Designing a minibinder for a Serratia tail fiber assembly protein

A binder for the Caudovirales tail fiber assembly protein from Serratia faces a surface that mixes nonpolar side chains, charged groups and exposed backbone. Covering nonpolar atoms releases water favorably, but burying a polar group is costly unless it finds a partner. The problem is to choose which chemistry goes where.

Target sequence: MQHIKNLKRYTPEELFLGENVIYLQDDNGIDWYAAQKLFSPDTVKLAYDESGIICAINSDVSMLWPIGLSVIELNPTKLPKRCLANGEWVFDGKKVSQRIYSAEERMASAEARKNELLASAGKAVAPLQDAVDLDMATEAEKALLADWKKYRVTVNRLDMSAPEINWPVVPGL

Starting binder, 66 residues: SESALRKLFREFGFTVQPSGPSPQQIVAAIKNSPTKEEIKRKLRRMRDNGELDGNDKLIAREILEQ

Computed backbone of the complex, before any changes:
């Protein structure tokens, strides 16, 4: 059973897979592509972060994106059937278990998403608003600006303490 | 079923398969693609609509930071 820890970017002396590849090595300087050959085809592979949170699950190790992550293989029978790479599952060094989030933690996470969406909307609005302010906006740009402003108002008014939050669909083409 | 991210990659001619290029190779190839900005636009919409999870979220973040 293989366990590869703390994969990070490096540049090998020879670019054995070519120039259009991001190369990774573990704490011991072992190359990720070479290490993949040591994994069993019959196991499940988990990528997890510094807190043990599972970020990826696949039976094919080559499908993982393990930058800044550790990778372990497990017998499939040791993976809980409901386990998903959704931030709710943790590897503690021996087994996989579901993390229970408090209502406070869930609300903090929702608030963080709200702030990210508001920031993203502001970035979309800024050039459209500039075009309107300079009397350079097309009719399509004016309409898109209105859609983004409605979206931003809706997101800002969402109740982060609600049991289900109805996130609006992002405006755009 | 195929994830939304893998579907997007296939749409632009990038296939993620056991015998094909790895996700790391696809991310690097997109850096120099003439379709990079269109891919990034679609990824931002997918991210903000909550369509990315787990490993796909990490892959998308790397592309968007290019």
């Amino acid at each position: 059973m293989q366990h590869i820890k703390n994969l990070k970017r490096y540049t090998p002396e020879e670019l054995f897979l070519g120039e259009n590849v991001i190369y990774l090595q573990d704490d011991n300087g072992i190359d990720w592509y070479a290490a993949q050959k040591l994994f069993s085809p019959d196991t499940v592979k988990l990528a997890y972060d510094e807190s043990g949170i599972i970020c990826a699950i696949n039976s094919d190790v080559s499908m993982l994106w393990p930058i800044g992550l550790s990778v372990i293989e497990l017998n499939p029978t040791k993976l809980p059937k409901r386990c998903l790479a959704n931030g709710e599952w943790v590897f503690d060094g021996k087994k996989v278990s579901q993390r229970i989030y408090s209502a406070e933690e869930r609300m903090a996470s929702a608030e963080a998403r709200k702030n990210e969406l508001l920031a993203s909307a502001g970035k979309a609005v800024a050039p459209l608003q500039d075009a309107v302010d300079l009397d350079m906006a097309t009719e399509a740009e004016k309409a898109l600006l209105a859609d983004w402003k409605k979206y931003r108002v809706t997101v800002n008014r969402l109740d982060m303490s609600a049991p289900e939050i109805n996130w609006p669909v992002v405006p755009g083409l | 079923s195929e994830s939304a991210l893998r579907k997007l990659f296939r749409e632009f001619g990038f296939t993620v398969q056991p015998s094909g290029p790895s996700p790391q190779q696809i991310v690097a190839a997109i850096k120099n693609s003439p379709t990079k900005e269109e891919i990034k636009r679609k990824l931002r919409r997918m991210r903000d609509n909550g369509e990315l999870d787990g490993n796909d979220k990490l892959i998308a973040r790397e592309i968007l930071e290019q």

All structures and effects on binding here come from computer prediction, and none has been measured. Each mutant is made from, and compared with, the parent sequence, meaning the best design so far. Substitutions are always in the binder.

What follows from Gln25Glu with Asp48Leu? Gln25, in helix 2, has no lasting target contact, while Asp48, in helix 3, lies against the target's Leu117 and hydrogen-bonds to its Ser120. The pair is expected to help, and both enter the parent sequence. Leu48 touches the target's Glu116, Leu117, Ser120 and Val170, with a backbone hydrogen bond to Arg113. Glu25 makes no steady contact, so the likelier cause, though untested alone, is leucine covering nonpolar surface and removing a negative charge near Glu116.

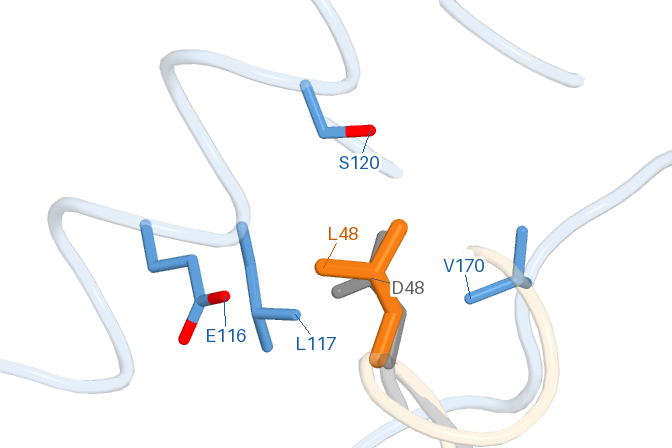
Asp48Leu beside the target's Glu116, Leu117, Ser120 and Val170, with the old side chain gray, the new one orange and target residues blue. Dashes in these pictures mark polar contacts in a single prediction; the description keeps to bonds found in a majority of the models.

How does a mutant with Arg45Gly, Asn49Ser and Gly54Leu fare? In helix 3, Arg45 hydrogen-bonds to the target backbone at Val170 and Pro171, and Asn49 does so at Val170. Gly54, in a loop, bonds backbone to backbone with the target's Ala85. These changes are expected to hurt badly, and no reliable complex emerges. Shorter side chains may miss the backbone, or leucine may strain the loop.

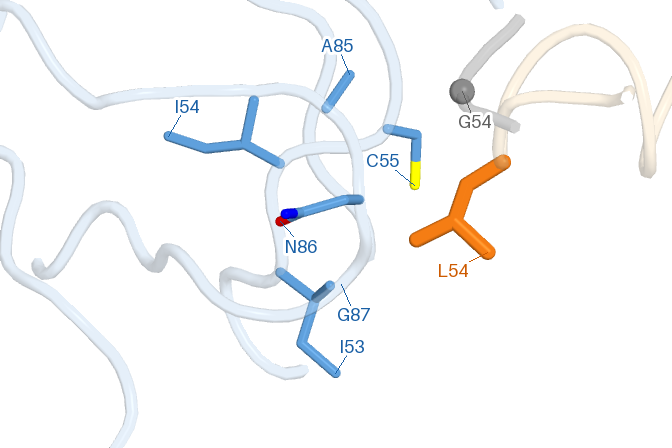
Gly54Leu near the target's Cys55, Ala85 and Asn86.

What about Gln24Leu, Arg45Val and Gly50Asp? Gln24, in helix 2, hydrogen-bonds to the target backbone at Asn20 and Ile22, Arg45 holds the Val170 stretch, and the loop residue Gly50 grazes the target's Arg113. This mutant is expected to hurt greatly, leaving the binder's placement uncertain. Leucine and valine side chains cannot form hydrogen bonds, which may explain it.

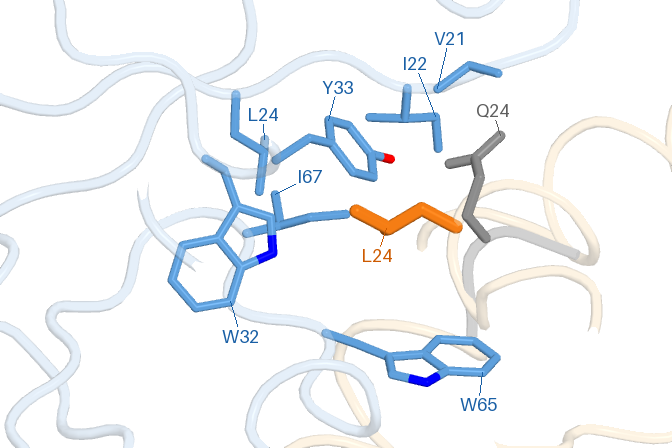
Gln24Leu among the target's Val21, Ile22, Tyr33 and Trp65.

What is the effect of Val27Pro with Leu48Tyr? Val27, in helix 2, rests on the target's Trp65, and Leu48 lies against its Leu117 and neighbors. The pair is expected to hurt severely, with no dependable binding arrangement. Proline within a helix interrupts backbone hydrogen bonding, and tyrosine may be too bulky. Either could suffice.

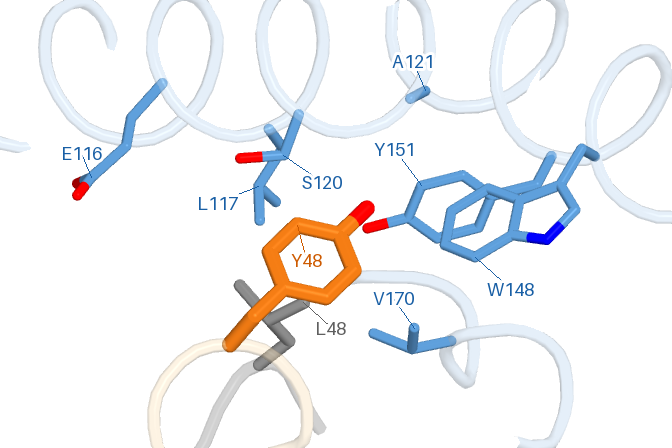
Leu48Tyr beside the target's Glu116, Leu117, Ser120 and Val170.

What does Arg45Gln do alone? Arg45 bonds to the target backbone at Val170 and Pro171 and touches Val170 and Leu173. The substitution is expected to hurt. Glutamine keeps the Pro171 bond and the Val170 contact but loses the Val170 bond and Leu173. Arginine's longer reach and extra hydrogen-bond donors probably suit this stretch better.

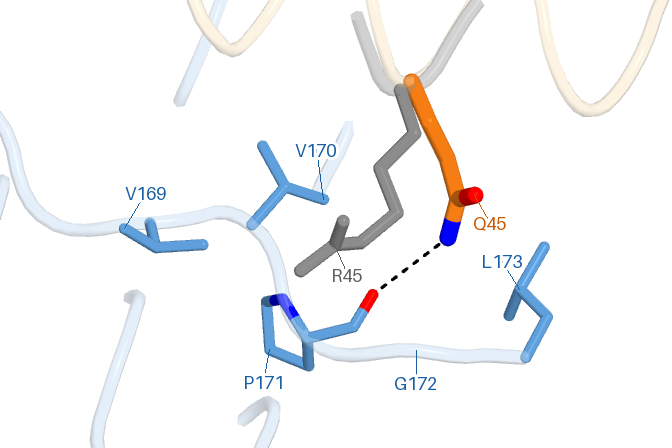
Arg45Gln beside the target's Val170, Pro171 and Leu173.

How do Arg6Ser, Asn55Ala and Glu62Gln combine? Arg6, in helix 1, brushes the target's Met63. In helix 4, Asn55 hydrogen-bonds to the target backbone at Cys55, Met63 and Trp65, while Glu62 forms a salt bridge with the target's Arg9. The set is expected to hurt heavily, and the docking becomes unreliable. Losing the asparagine's amide is one plausible cause, but no substitution is isolated.

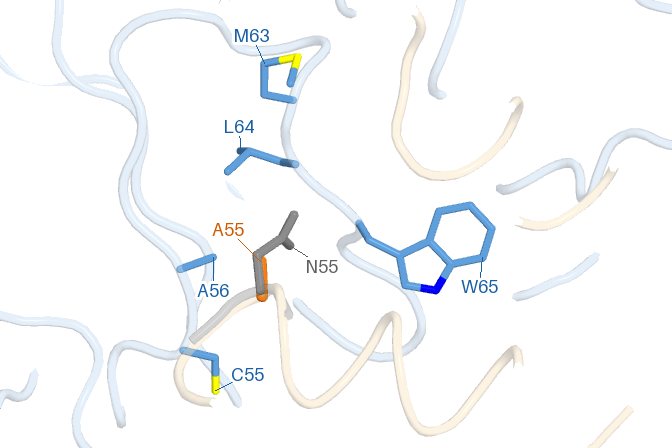
Asn55Ala, laid onto the earlier design's pose, near the target's Cys55, Met63 and Trp65.

What comes of Ser22Glu, Gln24Arg and Glu62Tyr? Ser22, just before helix 2, skims the target's Ser62 and Met63, Gln24 bonds to its backbone at Asn20 and Ile22, and Glu62 pairs with its Arg9. Together they are expected to hurt a great deal, and no trustworthy complex forms. Any of these larger side chains might crowd the interface.

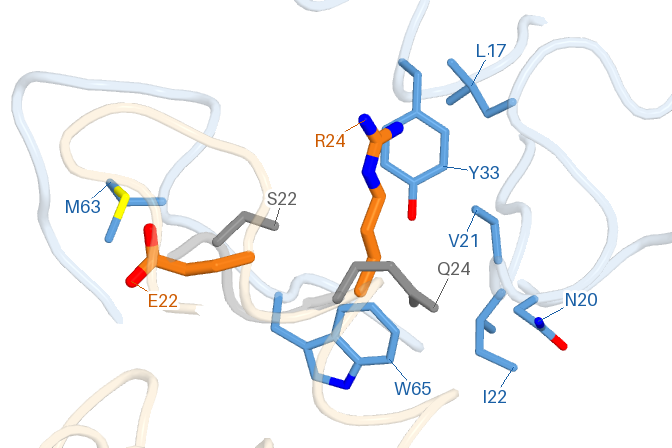
Gln24Arg and Ser22Glu near the target's Asn20, Ile22, Tyr33 and Met63.

And Glu62Tyr by itself? Besides pairing with Arg9, Glu62 touches the target's Ile22 and Trp65. The substitution is expected to help and joins the parent sequence. Tyr62 gives up the salt bridge, keeps the other contacts and reaches Ile67. The binder's Leu58 also meets the target's Cys55, while Asn55 loses its bond there. Covering this nonpolar patch with a ring seems worth more than an ion pair, which suggests that the previous mutant suffered from Ser22Glu, Gln24Arg or both.

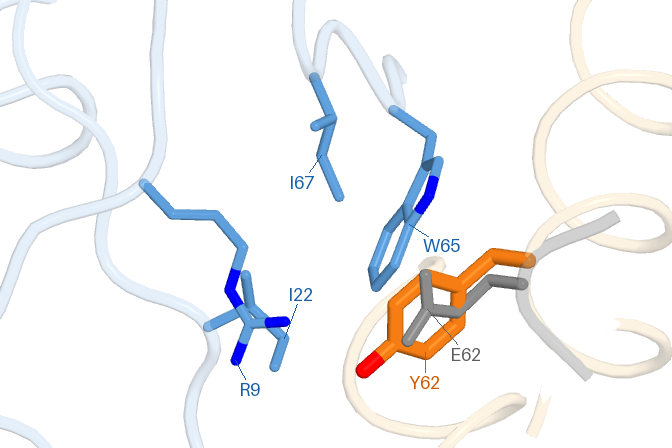
Glu62Tyr among the target's Arg9, Ile22, Trp65 and Ile67.

What happens with Pro23Lys and Leu58Met? Pro23 starts helix 2 against the target's Met63 and Trp65, and Leu58, in helix 4, contacts its Cys55 and Leu69. The pair is expected to hurt sharply, with the binder's position left in doubt. A long, charged lysine may fit poorly here, though the more flexible methionine could contribute.

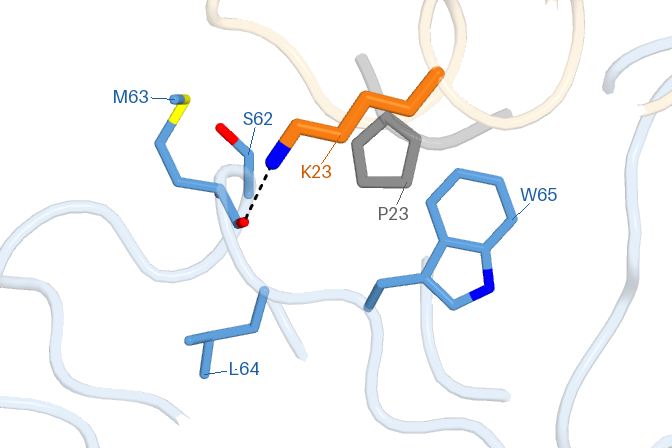
Pro23Lys beside the target's Ser62, Met63 and Trp65.

Do Ser19Leu and Pro21Val matter? Both positions lie in the loop before helix 2 and only graze the target's Met63. The mutant is expected to hurt. The new residues remain just as marginal, so contacts do not explain the result.

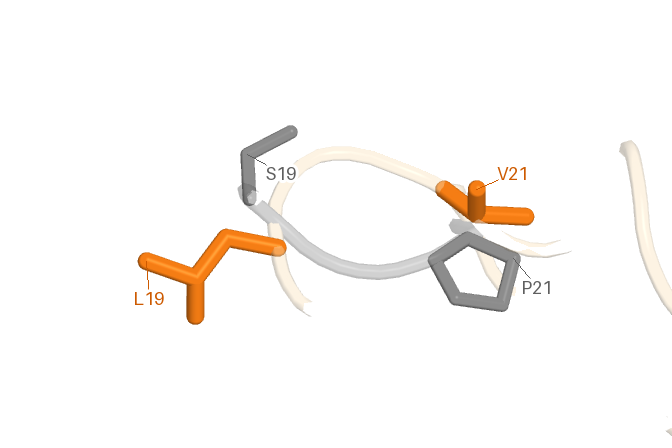
Pro21Val and Ser19Leu, with no target residue close enough to draw.

What of Gly20Ala, Asp53Glu and Asn55Glu? The loop residues Gly20 and Asp53 brush the target's Met63 and Ala85, respectively, and Asn55 bonds to its backbone at Met63 and Trp65. The combination is expected to hurt substantially. Glu53 reaches the target's Asn86, and Glu55 gains a backbone bond with Cys55 but loses the Met63 bond. The binder's Leu58 and Tyr62 part from Cys55 and Ile67, respectively. A longer, charged residue at 55 may displace helix 4, although the other substitutions could share the blame.

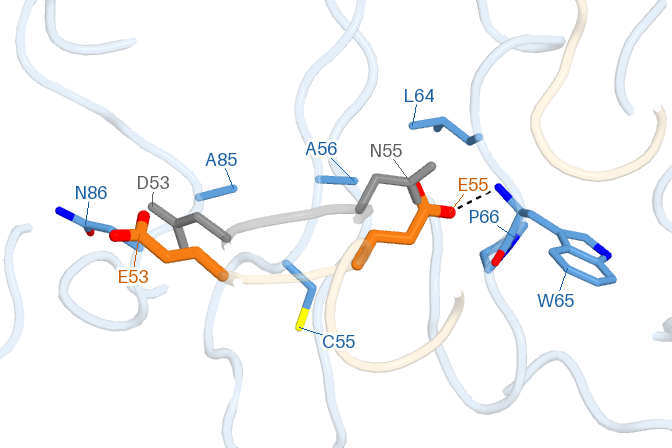
Asn55Glu and Asp53Glu near the target's Cys55, Trp65, Ala85 and Asn86.

How do Pro23Leu and Ile59Leu perform? Pro23 touches the target's Met63 and Trp65, and Ile59, in helix 4, also meets Trp65. They are expected to hurt. Both leucines keep those partners and new contacts appear elsewhere, but the binder's Leu58 loses the target's Cys55 and Leu69. The altered shapes may shift the binder off that patch.

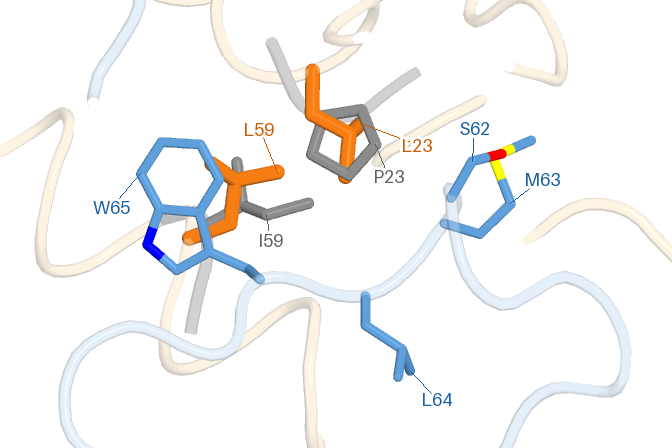
Pro23Leu and Ile59Leu around the target's Met63 and Trp65.

What results from Gln17Gly, Pro23Ala and Val27Ile? Gln17, in a loop, has no lasting target contact, Pro23 lies on the target's Met63 and Trp65, and Val27 touches Trp65. The set is expected to help, and all three pass into the parent sequence. Ala23 keeps proline's contacts and adds a backbone hydrogen bond with the target's Ser62, which the binder's Ser22 now touches. Ile27 stays on Trp65, Gly17 stays clear, and Gln24 and Asn55 shed some contacts. Unlike proline, alanine has a backbone NH to donate, and its small size may allow a close approach, though its share of the gain is not isolated.

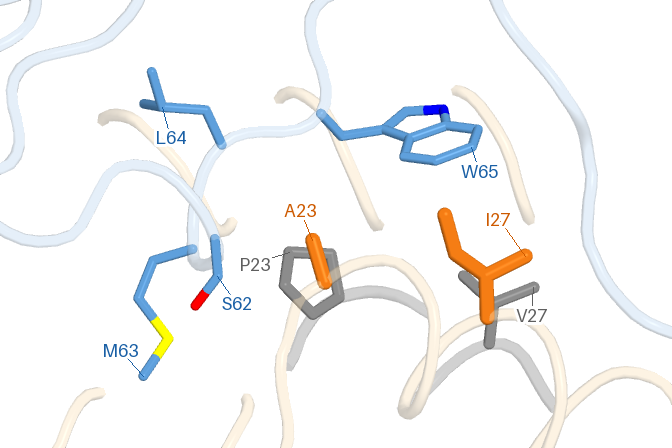
Pro23Ala and Val27Ile beside the target's Ser62, Met63 and Trp65.

Where do Pro18Lys and Asn32Gln lead? Pro18, in a loop, has no steady target partner, and Asn32, in helix 2, skims the target's Asn20. The pair is expected to hurt. Gln32 makes fuller contact with Asn20 and Lys18 finds no partner, so the contacts offer no explanation. Removing proline may loosen the loop.

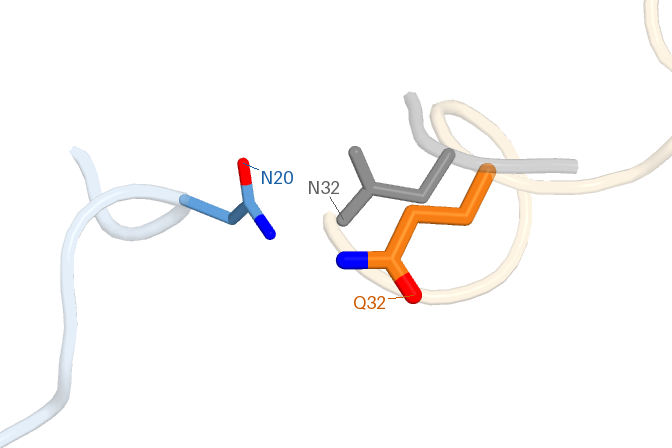
Asn32Gln beside the target's Asn20.

What do Ile27Tyr, Asn32Glu and Arg45Leu do? Ile27 rests on the target's Trp65, Asn32 grazes its Asn20, and Arg45 bonds to its Val170 backbone and touches Leu173. They are expected to hurt severely, yielding no credible arrangement. Leucine cannot supply arginine's hydrogen bond, and tyrosine may crowd Trp65.

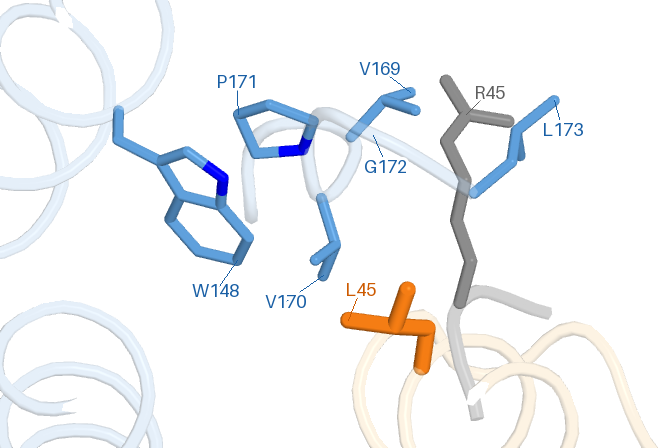
Arg45Leu near the target's Val170, Pro171 and Leu173.

How does Ile59Val with Tyr62Gln compare? Ile59 lightly touches the target's Met63 and Trp65, while Tyr62 covers its Ile22, Trp65 and Ile67. This mutant is expected to hurt. Val59 meets Trp65, but Gln62 misses Ile67, and the binder's Leu58 loses the target's Cys55. Despite gains elsewhere, this fits the inference that position 62 benefits from a broad ring.

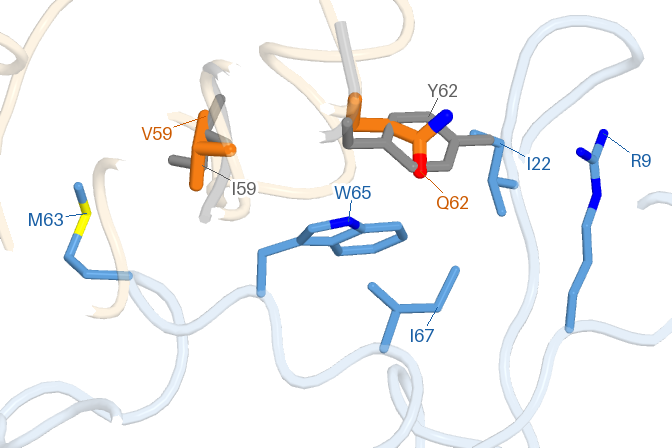
Tyr62Gln and Ile59Val near the target's Ile22, Trp65 and Ile67.

The best design carries Gln17Gly, Pro23Ala, Gln25Glu, Val27Ile, Asp48Leu and Glu62Tyr. It is predicted to bind far better than the starting binder, with a confidently modelled interface.

Final sequence: SESALRKLFREFGFTVGPSGPSAQEIIAAIKNSPTKEEIKRKLRRMRLNGELDGNDKLIARYILEQ

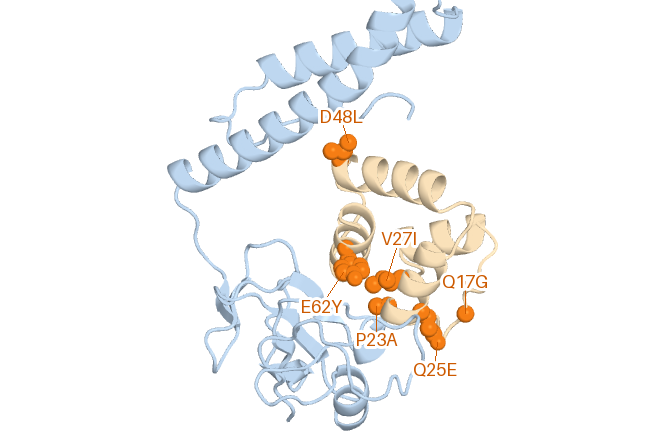
The whole final complex, with the target pale blue, the binder pale orange and side chains that differ from the start as orange spheres.

The predictions favor a binder that surrounds the target's Trp65 with a small residue at 23, a branched nonpolar one at 27, leucine at 58 and tyrosine at 62, the last also covering Ile22 and Ile67. On helix 3, they favor leucine at 48 against the target's Leu117, with Arg45 and Asn49 hydrogen-bonding to its Val170 backbone, while Arg47 pairs with its Glu116. Single substitutions support Tyr62 and Arg45 most directly, and the other preferences are less certain. The predictions also favor keeping Gln24, Asn55 and the loop prolines at 18 and 21, and avoiding shorter side chains at 45, long or charged ones at 23, and proline or bulky rings at 27 and 48.